# Side-chain substitutions in a minibinder against a B12-binding domain-containing protein

Target sequence: MTQPAQSAPRDPSGPLDVVVTGLPSDAHTWNLVFMQLLLEDLGHHVVNLGPCIAQDEIVESCCKYQPDLLVVSSVNGHGFHDAEQLARALRARWELAGLPAVVGGKLGVHGAEGQAGHHRLLLSAGFDAVFHDEEGLAPFTAFVTALAADRTPPVPAGTRQGATR

Starting binder, 75 residues: MDEIKEELREIIEEIIEEFIENDIEYDEMDELFDERFEEVFNNNPELLSEYTRQEIILEVLRPFFRPLRPYFYFI

Structure prediction before any mutation:
Amino acid sequence: MTQPAQSAPRDPSGPLDVVVTGLPSDAHTWNLVFMQLLLEDLGHHVVNLGPCIAQDEIVESCCKYQPDLLVVSSVNGHGFHDAEQLARALRARWELAGLPAVVGGKLGVHGAEGQAGHHRLLLSAGFDAVFHDEEGLAPFTAFVTALAADRTPPVPAGTRQGATR
Amino acid sequence: MDEIKEELREIIEEIIEEFIENDIEYDEMDELFDERFEEVFNNNPELLSEYTRQEIILEVLRPFFRPLRPYFYFI
Repeated sequence: MTQPAQSAPRDPSGPLDVVVTGLPSDAHTWNLVFMQLLLEDLGHHVVNLGPCIAQDEIVESCCKYQPDLLVVSSVNGHGFHDAEQLARALRARWELAGLPAVVGGKLGVHGAEGQAGHHRLLLSAGFDAVFHDEEGLAPFTAFVTALAADRTPPVPAGTRQGATR
Repeated sequence: MDEIKEELREIIEEIIEEFIENDIEYDEMDELFDERFEEVFNNNPELLSEYTRQEIILEVLRPFFRPLRPYFYFI
């Protein structure tokens, strides 16, 4: 009978390290700020690369930061092509082959048939999920929550458990 | 910088009030934020020599995020 009532170990999933980015042809800023604040409110750490960022800089930032998740958001109607090109560039890097990457916003125009086609092409290019504005935030927050719960903690530096955290 | 932060906060409060009271769309709210903040940045260009627009926006918006959260869509 030695068990303190509340000494449950920390959740092994811990906070995610997330990169949030716009796309090269989109100058919008507020969508990125809102996504950052949402992720921070969910308990995660965010690096926000901002709008109008070159594709190569996004890729190199992902290599540099080694995040748990890349979130791409674009609202200017040109995002589909930039996003597709980015996904292919990400997956061409061996360092990023396993990086979970998602995209959302208003990425293209045209009716439901066009959106369904763009959705499939973005998944084929390498995104793990595509979120559209009409779905609300719940699918995205569920994705992030599931990703955080599925994260394997570092094993085994051997000495980190309980010593320095 | 404190006067400018206060001006930006007043802008946020005005736009939030309009969004809630007048049921404007999120895209319209986003455009109003861009328009009003750019006016402040244009009148105070020295802010952008030390901080990015994004850094300033984040600092000022953070206290208002939770009241706004129910209105956000992934765009």

The site centers on a helical stretch of the target that presents nonpolar Trp30, Val33, Phe34, Leu37 and Leu38, followed by acidic Glu40 and Asp41. The starting binder meets it mainly through helices 2 and 4. All structures and binding changes here come from computer prediction, not from measurement. Each trial modifies, and is compared with, the best design so far.

## Trial 1: F33G

Binder Phe33, in helix 2, packs against target Trp30. With glycine there, the design is expected to be a stronger binder, and the substitution is kept. Gly33 only grazes Trp30, but binder Ile12 now reaches that ring, Leu68 meets target Phe34, and Asp34 hydrogen-bonds to the target's Thr29 backbone. Removing bulk may let the helices settle closer.

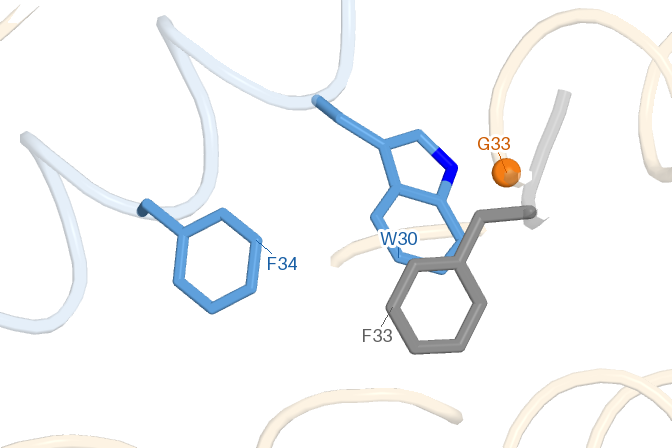
F33G near target Trp30 and Phe34, with the old side chain gray, the new one orange and target residues blue. Throughout, dashed lines are the polar contacts of just the one model drawn; the text follows the consensus of the predictions, so the two can differ.

## Trial 2: R62E+F72L

Binder Arg62 touches target Leu37 and forms a salt bridge with Glu40, while Phe72 contacts target Phe34, Met35 and Leu137. The pair is predicted to diminish binding sharply and is discarded. No reliable pose emerges. Repulsion between the new glutamate and Glu40 is plausible, but the two effects cannot be separated.

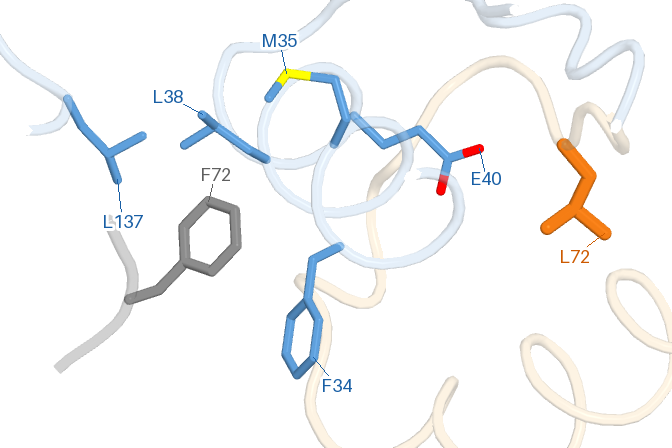
F72L, overlaid on the earlier pose, with target Phe34, Met35 and Leu137.

## Trial 3: I75Q

The binder's terminal Ile75 makes a backbone hydrogen bond to target Ser73. The glutamine variant is expected to be a weaker binder and is dropped. Gln75 keeps that bond and touches target Asn31 and Val75, while binder Asp34 loses its bond to Thr29. These mixed changes do not clearly explain the result.

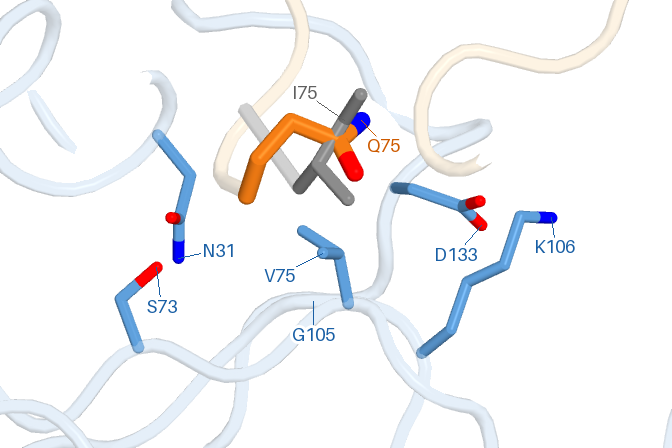
I75Q with target Asn31, Ser73 and Val75.

## Trial 4: I57T+L61F

In helix 4, binder Ile57 covers target Thr29, Trp30 and Val33, and Leu61 covers Trp30, Phe34 and Leu37. Predicted binding is essentially unchanged, so neither substitution is kept. Thr57 retains only Val33, while Phe61 touches Trp30, Val33 and Leu37. The larger ring may offset the smaller threonine.

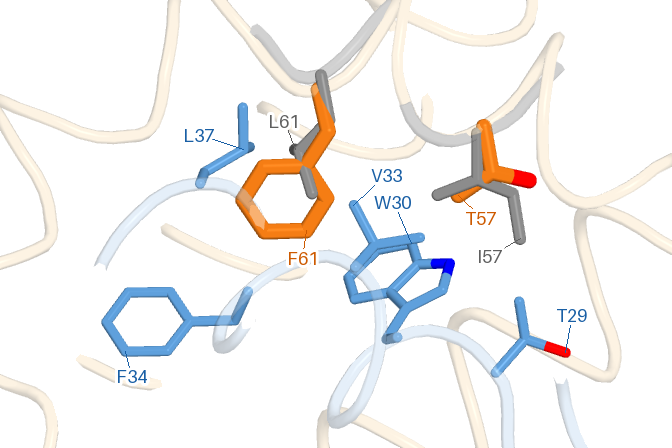
I57T+L61F with target Trp30, Val33, Phe34 and Leu37.

## Trial 5: L58R+R62K

Binder Leu58 lies against target Val33, Gln36 and Leu37, and Arg62 pairs with Glu40. Together the substitutions are predicted to boost binding, and both carry forward. Arg58 preserves the leucine's contacts and takes over the salt bridge, while Lys62 stays on Leu37. Arginine probably suits this edge because its long chain can pack while its tip reaches the acid, although neither change is tested alone.

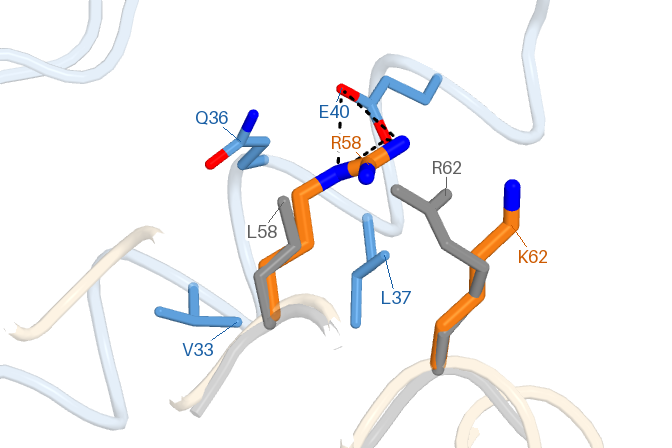
L58R+R62K with target Val33, Gln36, Leu37 and Glu40.

## Trial 6: I12T+F65Y+I75Q

Binder Ile12 has no stable target contact at this stage. Phe65 touches target Phe34, Leu37, Leu38 and Asp41, and Ile75 rests against Met35, Gly104, Phe131 and Phe140. The variant is expected to be a stronger binder and becomes the best design so far.

Thr12 reaches target Trp30, and Tyr65 gives up Phe34 but keeps a hydroxyl-bearing ring beside Asp41. The Gln75 backbone bonds to target Asn31 and Ser73, while binder Phe74 moves onto Met35 and Val71. No single substitution can be credited, particularly as I75Q alone was unfavorable earlier.

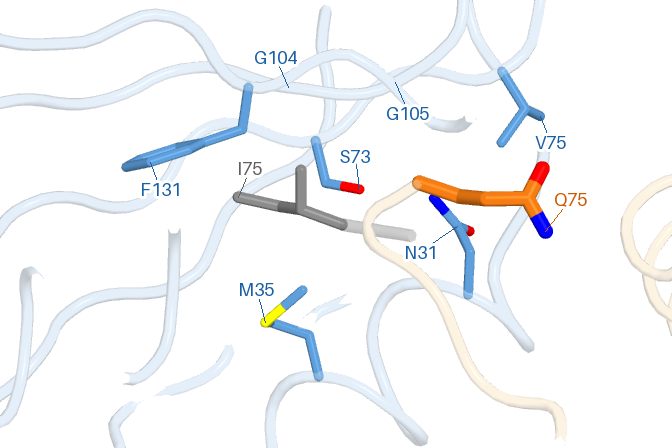
I75Q with target Asn31, Met35, Ser73 and Val75.

## Trial 7: D30L

Binder Asp30 sits against target Trp30 and Asn31. Leucine is predicted to boost binding and is retained. It keeps both contacts and adds target Phe34. A nonpolar side chain likely fits between these aromatic rings better than a carboxylate, which is costly to shield from water.

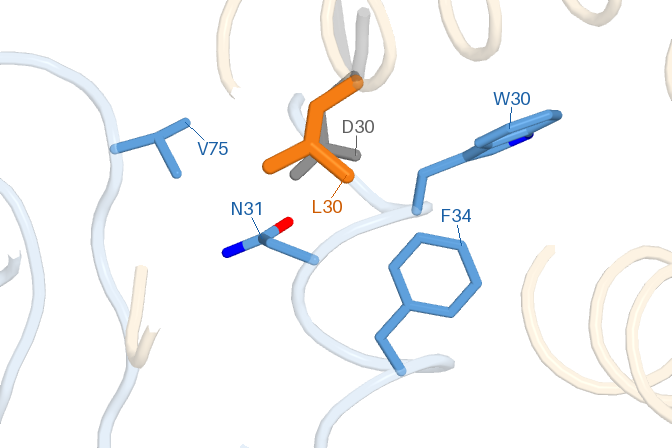
D30L with target Trp30, Asn31 and Phe34.

## Trial 8: E31D

Binder Glu31 hydrogen-bonds to target His28. Shortening it to aspartate makes little predicted difference, and Glu31 stays. The bond persists, suggesting that either acid can reach the histidine.

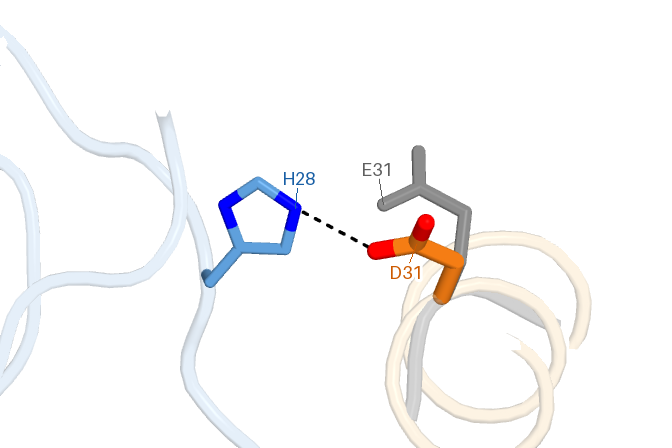
E31D with target His28.

## Trial 9: I15V

Binder Ile15, in helix 1, touches target Trp30. The valine variant is expected to bind about as well and is not adopted. Val15 still meets the ring, so the extra carbon appears dispensable.

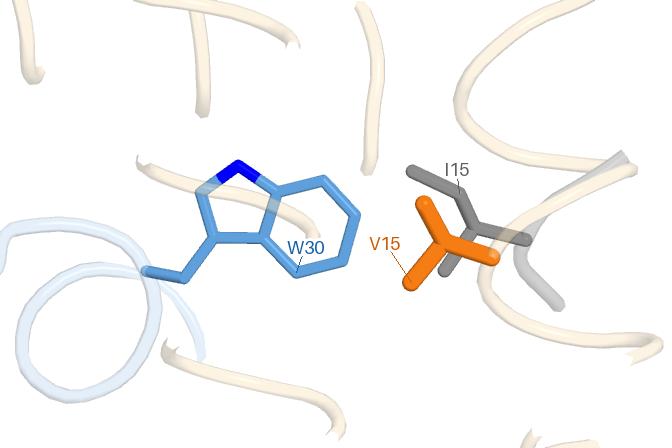
I15V with target Trp30.

## Trial 10: Q54G+L61F

Binder Gln54 hydrogen-bonds to the backbone of target Asn48 and Leu49, and Leu61 contacts Trp30, Val33 and Phe34. This pair is predicted to diminish binding and is set aside. Gly54 loses both bonds, and Phe61 shifts to Phe34 and Leu37. Since L61F was tolerated in trial 4, the missing glutamine is the likelier cause, though it is not isolated.

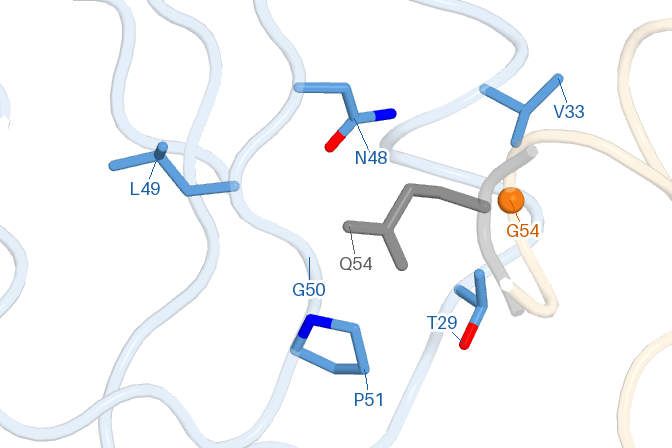
Q54G with target Asn48, Leu49 and Gly50.

## Trial 11: M29D+Y73F+Q75K

Binder Met29 packs against target Phe34, Tyr73 brushes the region around Leu137, and the Gln75 backbone bonds to Asn31 and Ser73. A much weaker binder is expected, and the set is rejected. Asp29 has no stable contact, Phe73 meets Leu137, and Lys75 loses the backbone bonds. Lost packing on Phe34 and a loosened tail could both contribute.

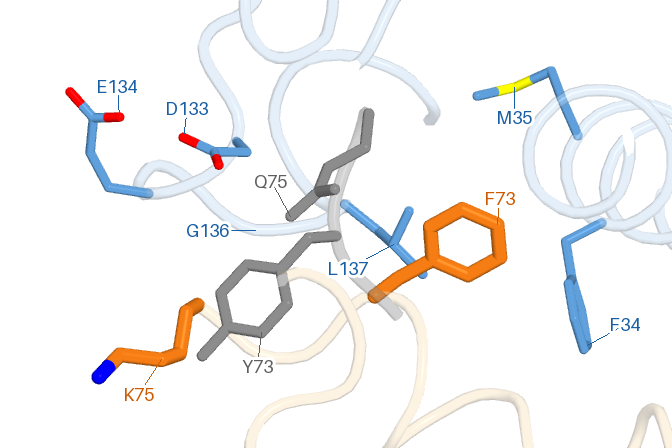
Y73F+Q75K, with the old binder overlaid on the new pose, near target Asp133 and Leu137.

## Trial 12: R58W

Binder Arg58 touches target Val33 and Gln36 and pairs with Glu40. Tryptophan leaves predicted binding about level, so arginine remains. Trp58 adds Leu37 and hydrogen-bonds to Glu40, suggesting that packing plus a neutral donor can stand in for the charge.

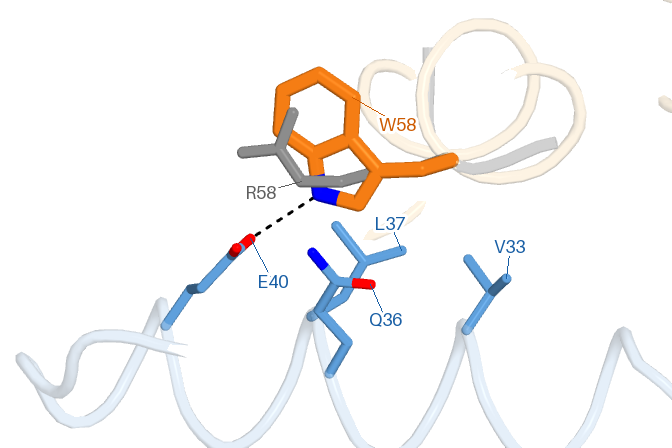
R58W with target Val33, Gln36, Leu37 and Glu40.

## Trial 13: G33D+R53S+R69Y

Binder Gly33 and Arg53 lightly touch target Trp30 and Thr29, respectively, while Arg69 contacts Leu38 and forms a salt bridge with Asp41. The combination is predicted to diminish binding greatly and is not kept. Asp33 bonds to Trp30, but binder Leu30 loses target Asn31 and Phe34. Ser53 remains marginal, and Tyr69 trades the salt bridge for a hydrogen bond. Crowding at position 33 or the lost charge pair may be responsible.

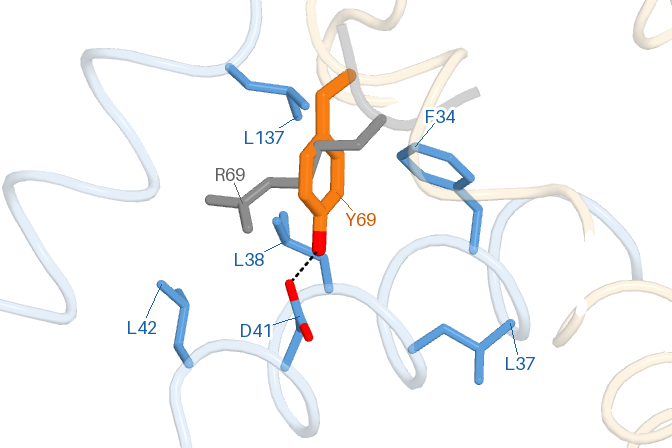
R69Y with target Phe34, Leu38 and Asp41.

## Trial 14: L68V+F72E+F74S

Binder Leu68 and Phe72 touch target Phe34, with Phe72 also on Leu137. Phe74 lies against a patch including target Met35, Val71, Phe131 and Phe140. Little change in binding is predicted, and the variant is not adopted. Val68 keeps Phe34, Glu72 moves to Gly136, and Ser74 loses steady contact. The tail's aromatic packing apparently contributes less than its extent suggests.

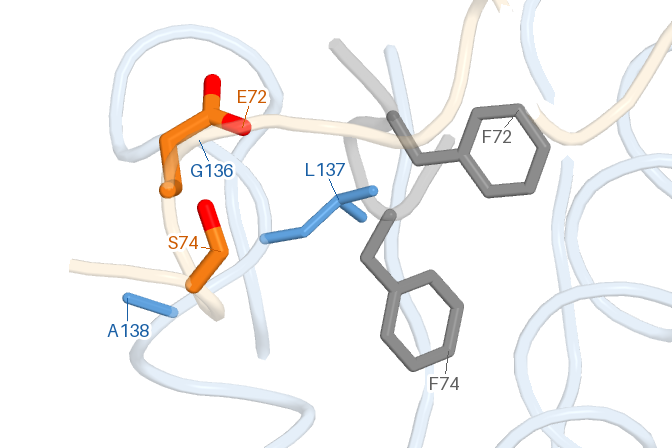
F72E+F74S, with the old binder overlaid on the new pose, near target Gly136 and Leu137.

## Trial 15: Q75I

Binder Gln75 touches target Val75 and Asp133 and bonds through its backbone to Asn31 and Ser73. Restoring isoleucine has no clear predicted effect, so glutamine stays. Ile75 instead contacts target Gly104 and Gly105. Taken with trial 3, this suggests that the preference here depends on the rest of the binder.

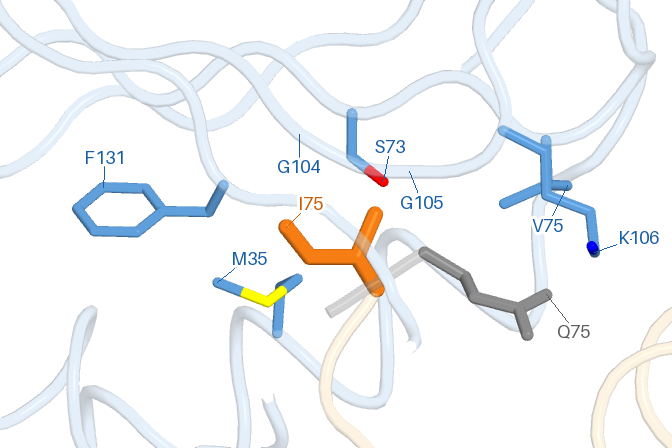
Q75I with target Ser73, Gly104 and Gly105.

## Trial 16: M29R+D34T

Binder Met29 rests on target Phe34, and Asp34 hydrogen-bonds to the backbone of Thr29 and Trp30. The variant is expected to be a far weaker binder and is discarded. Arg29 finds no stable partner, and Thr34 touches only target His28. Helix 2 thus loses both nonpolar and polar anchors, either of which could matter.

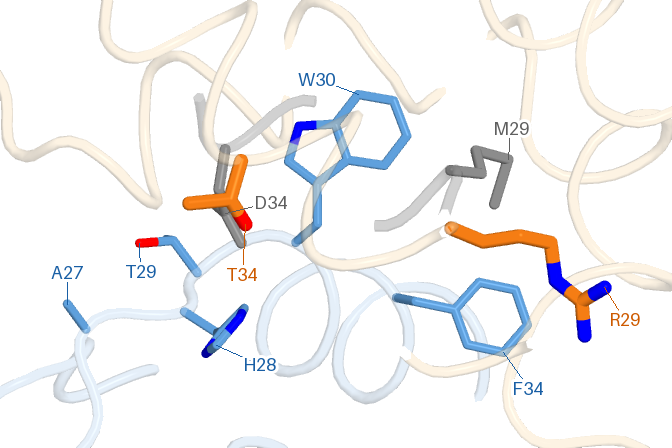
M29R+D34T with target His28, Thr29, Trp30 and Phe34.

## Trial 17: F74Y

Binder Phe74 occupies the patch around target Met35 and Phe131. With tyrosine, predicted binding holds roughly steady, and phenylalanine is retained. Tyr74 makes no lasting contact, again suggesting that this packing is optional.

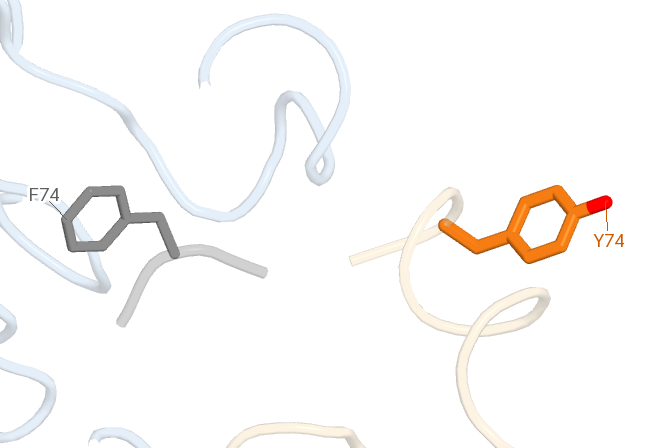
F74Y, with the old binder overlaid on the new pose and no target residue near enough to draw.

## Trial 18: Y26W+Y65M

Binder Tyr26 grazes target Phe34, while Tyr65 covers Leu37 and Leu38 and hydrogen-bonds to Asp41. The pair is expected to bind comparably and is not carried forward. Trp26 packs against Phe34, whereas Met65 loses Leu38 and the bond. The gain and losses may cancel.

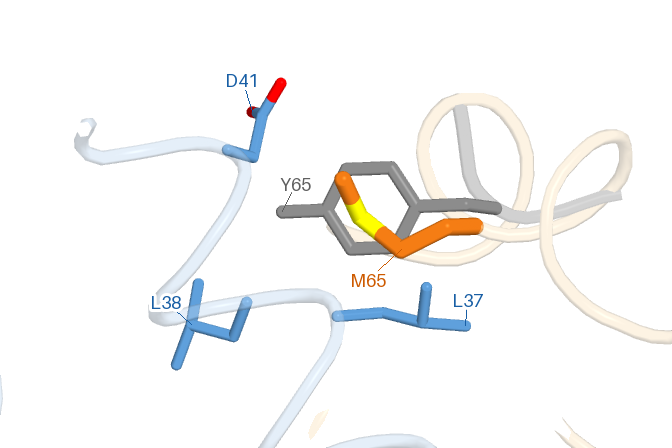
Y65M with target Leu37, Leu38 and Asp41.

## Final design

The best design overall comes from trial 7 and carries I12T+D30L+F33G+L58R+R62K+F65Y+I75Q. It is expected to be a much stronger binder than the starting design, and its interface is modelled with confidence.

Final sequence: MDEIKEELREITEEIIEEFIENDIEYDEMLELGDERFEEVFNNNPELLSEYTRQEIIREVLKPFYRPLRPYFYFQ

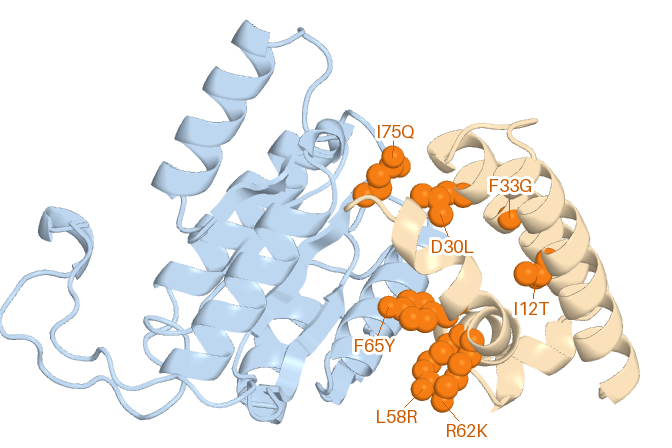
The final complex, with the target pale blue, the binder pale orange and side chains that differ from the start as orange spheres.

## What the target wants from a binder

The predictions favor nonpolar coverage of target Trp30, Val33 and Phe34, supplied by binder Met29, Leu30, Phe37, Ile57 and Leu61, with glycine leaving room at position 33. Single substitutions support Gly33 and Leu30 most directly.

Around that core, the favored design places binder Asp34 against the target backbone at Thr29 and Trp30, and Gln54 against that of Asn48 and Leu49. Target Glu40 is served by a large hydrogen-bond donor at binder position 58, either arginine or tryptophan, and target Asp41 by Arg69 and Tyr65. Binder positions 15 and 31 tolerate shorter, similar side chains, and the tail's Phe74 appears replaceable.

The predictions argue against bulk at binder position 33. Less certainly, since these changes came in combinations, they disfavor a charge at 29, an acid at 62, and removal of Asp34, Gln54 or Arg69.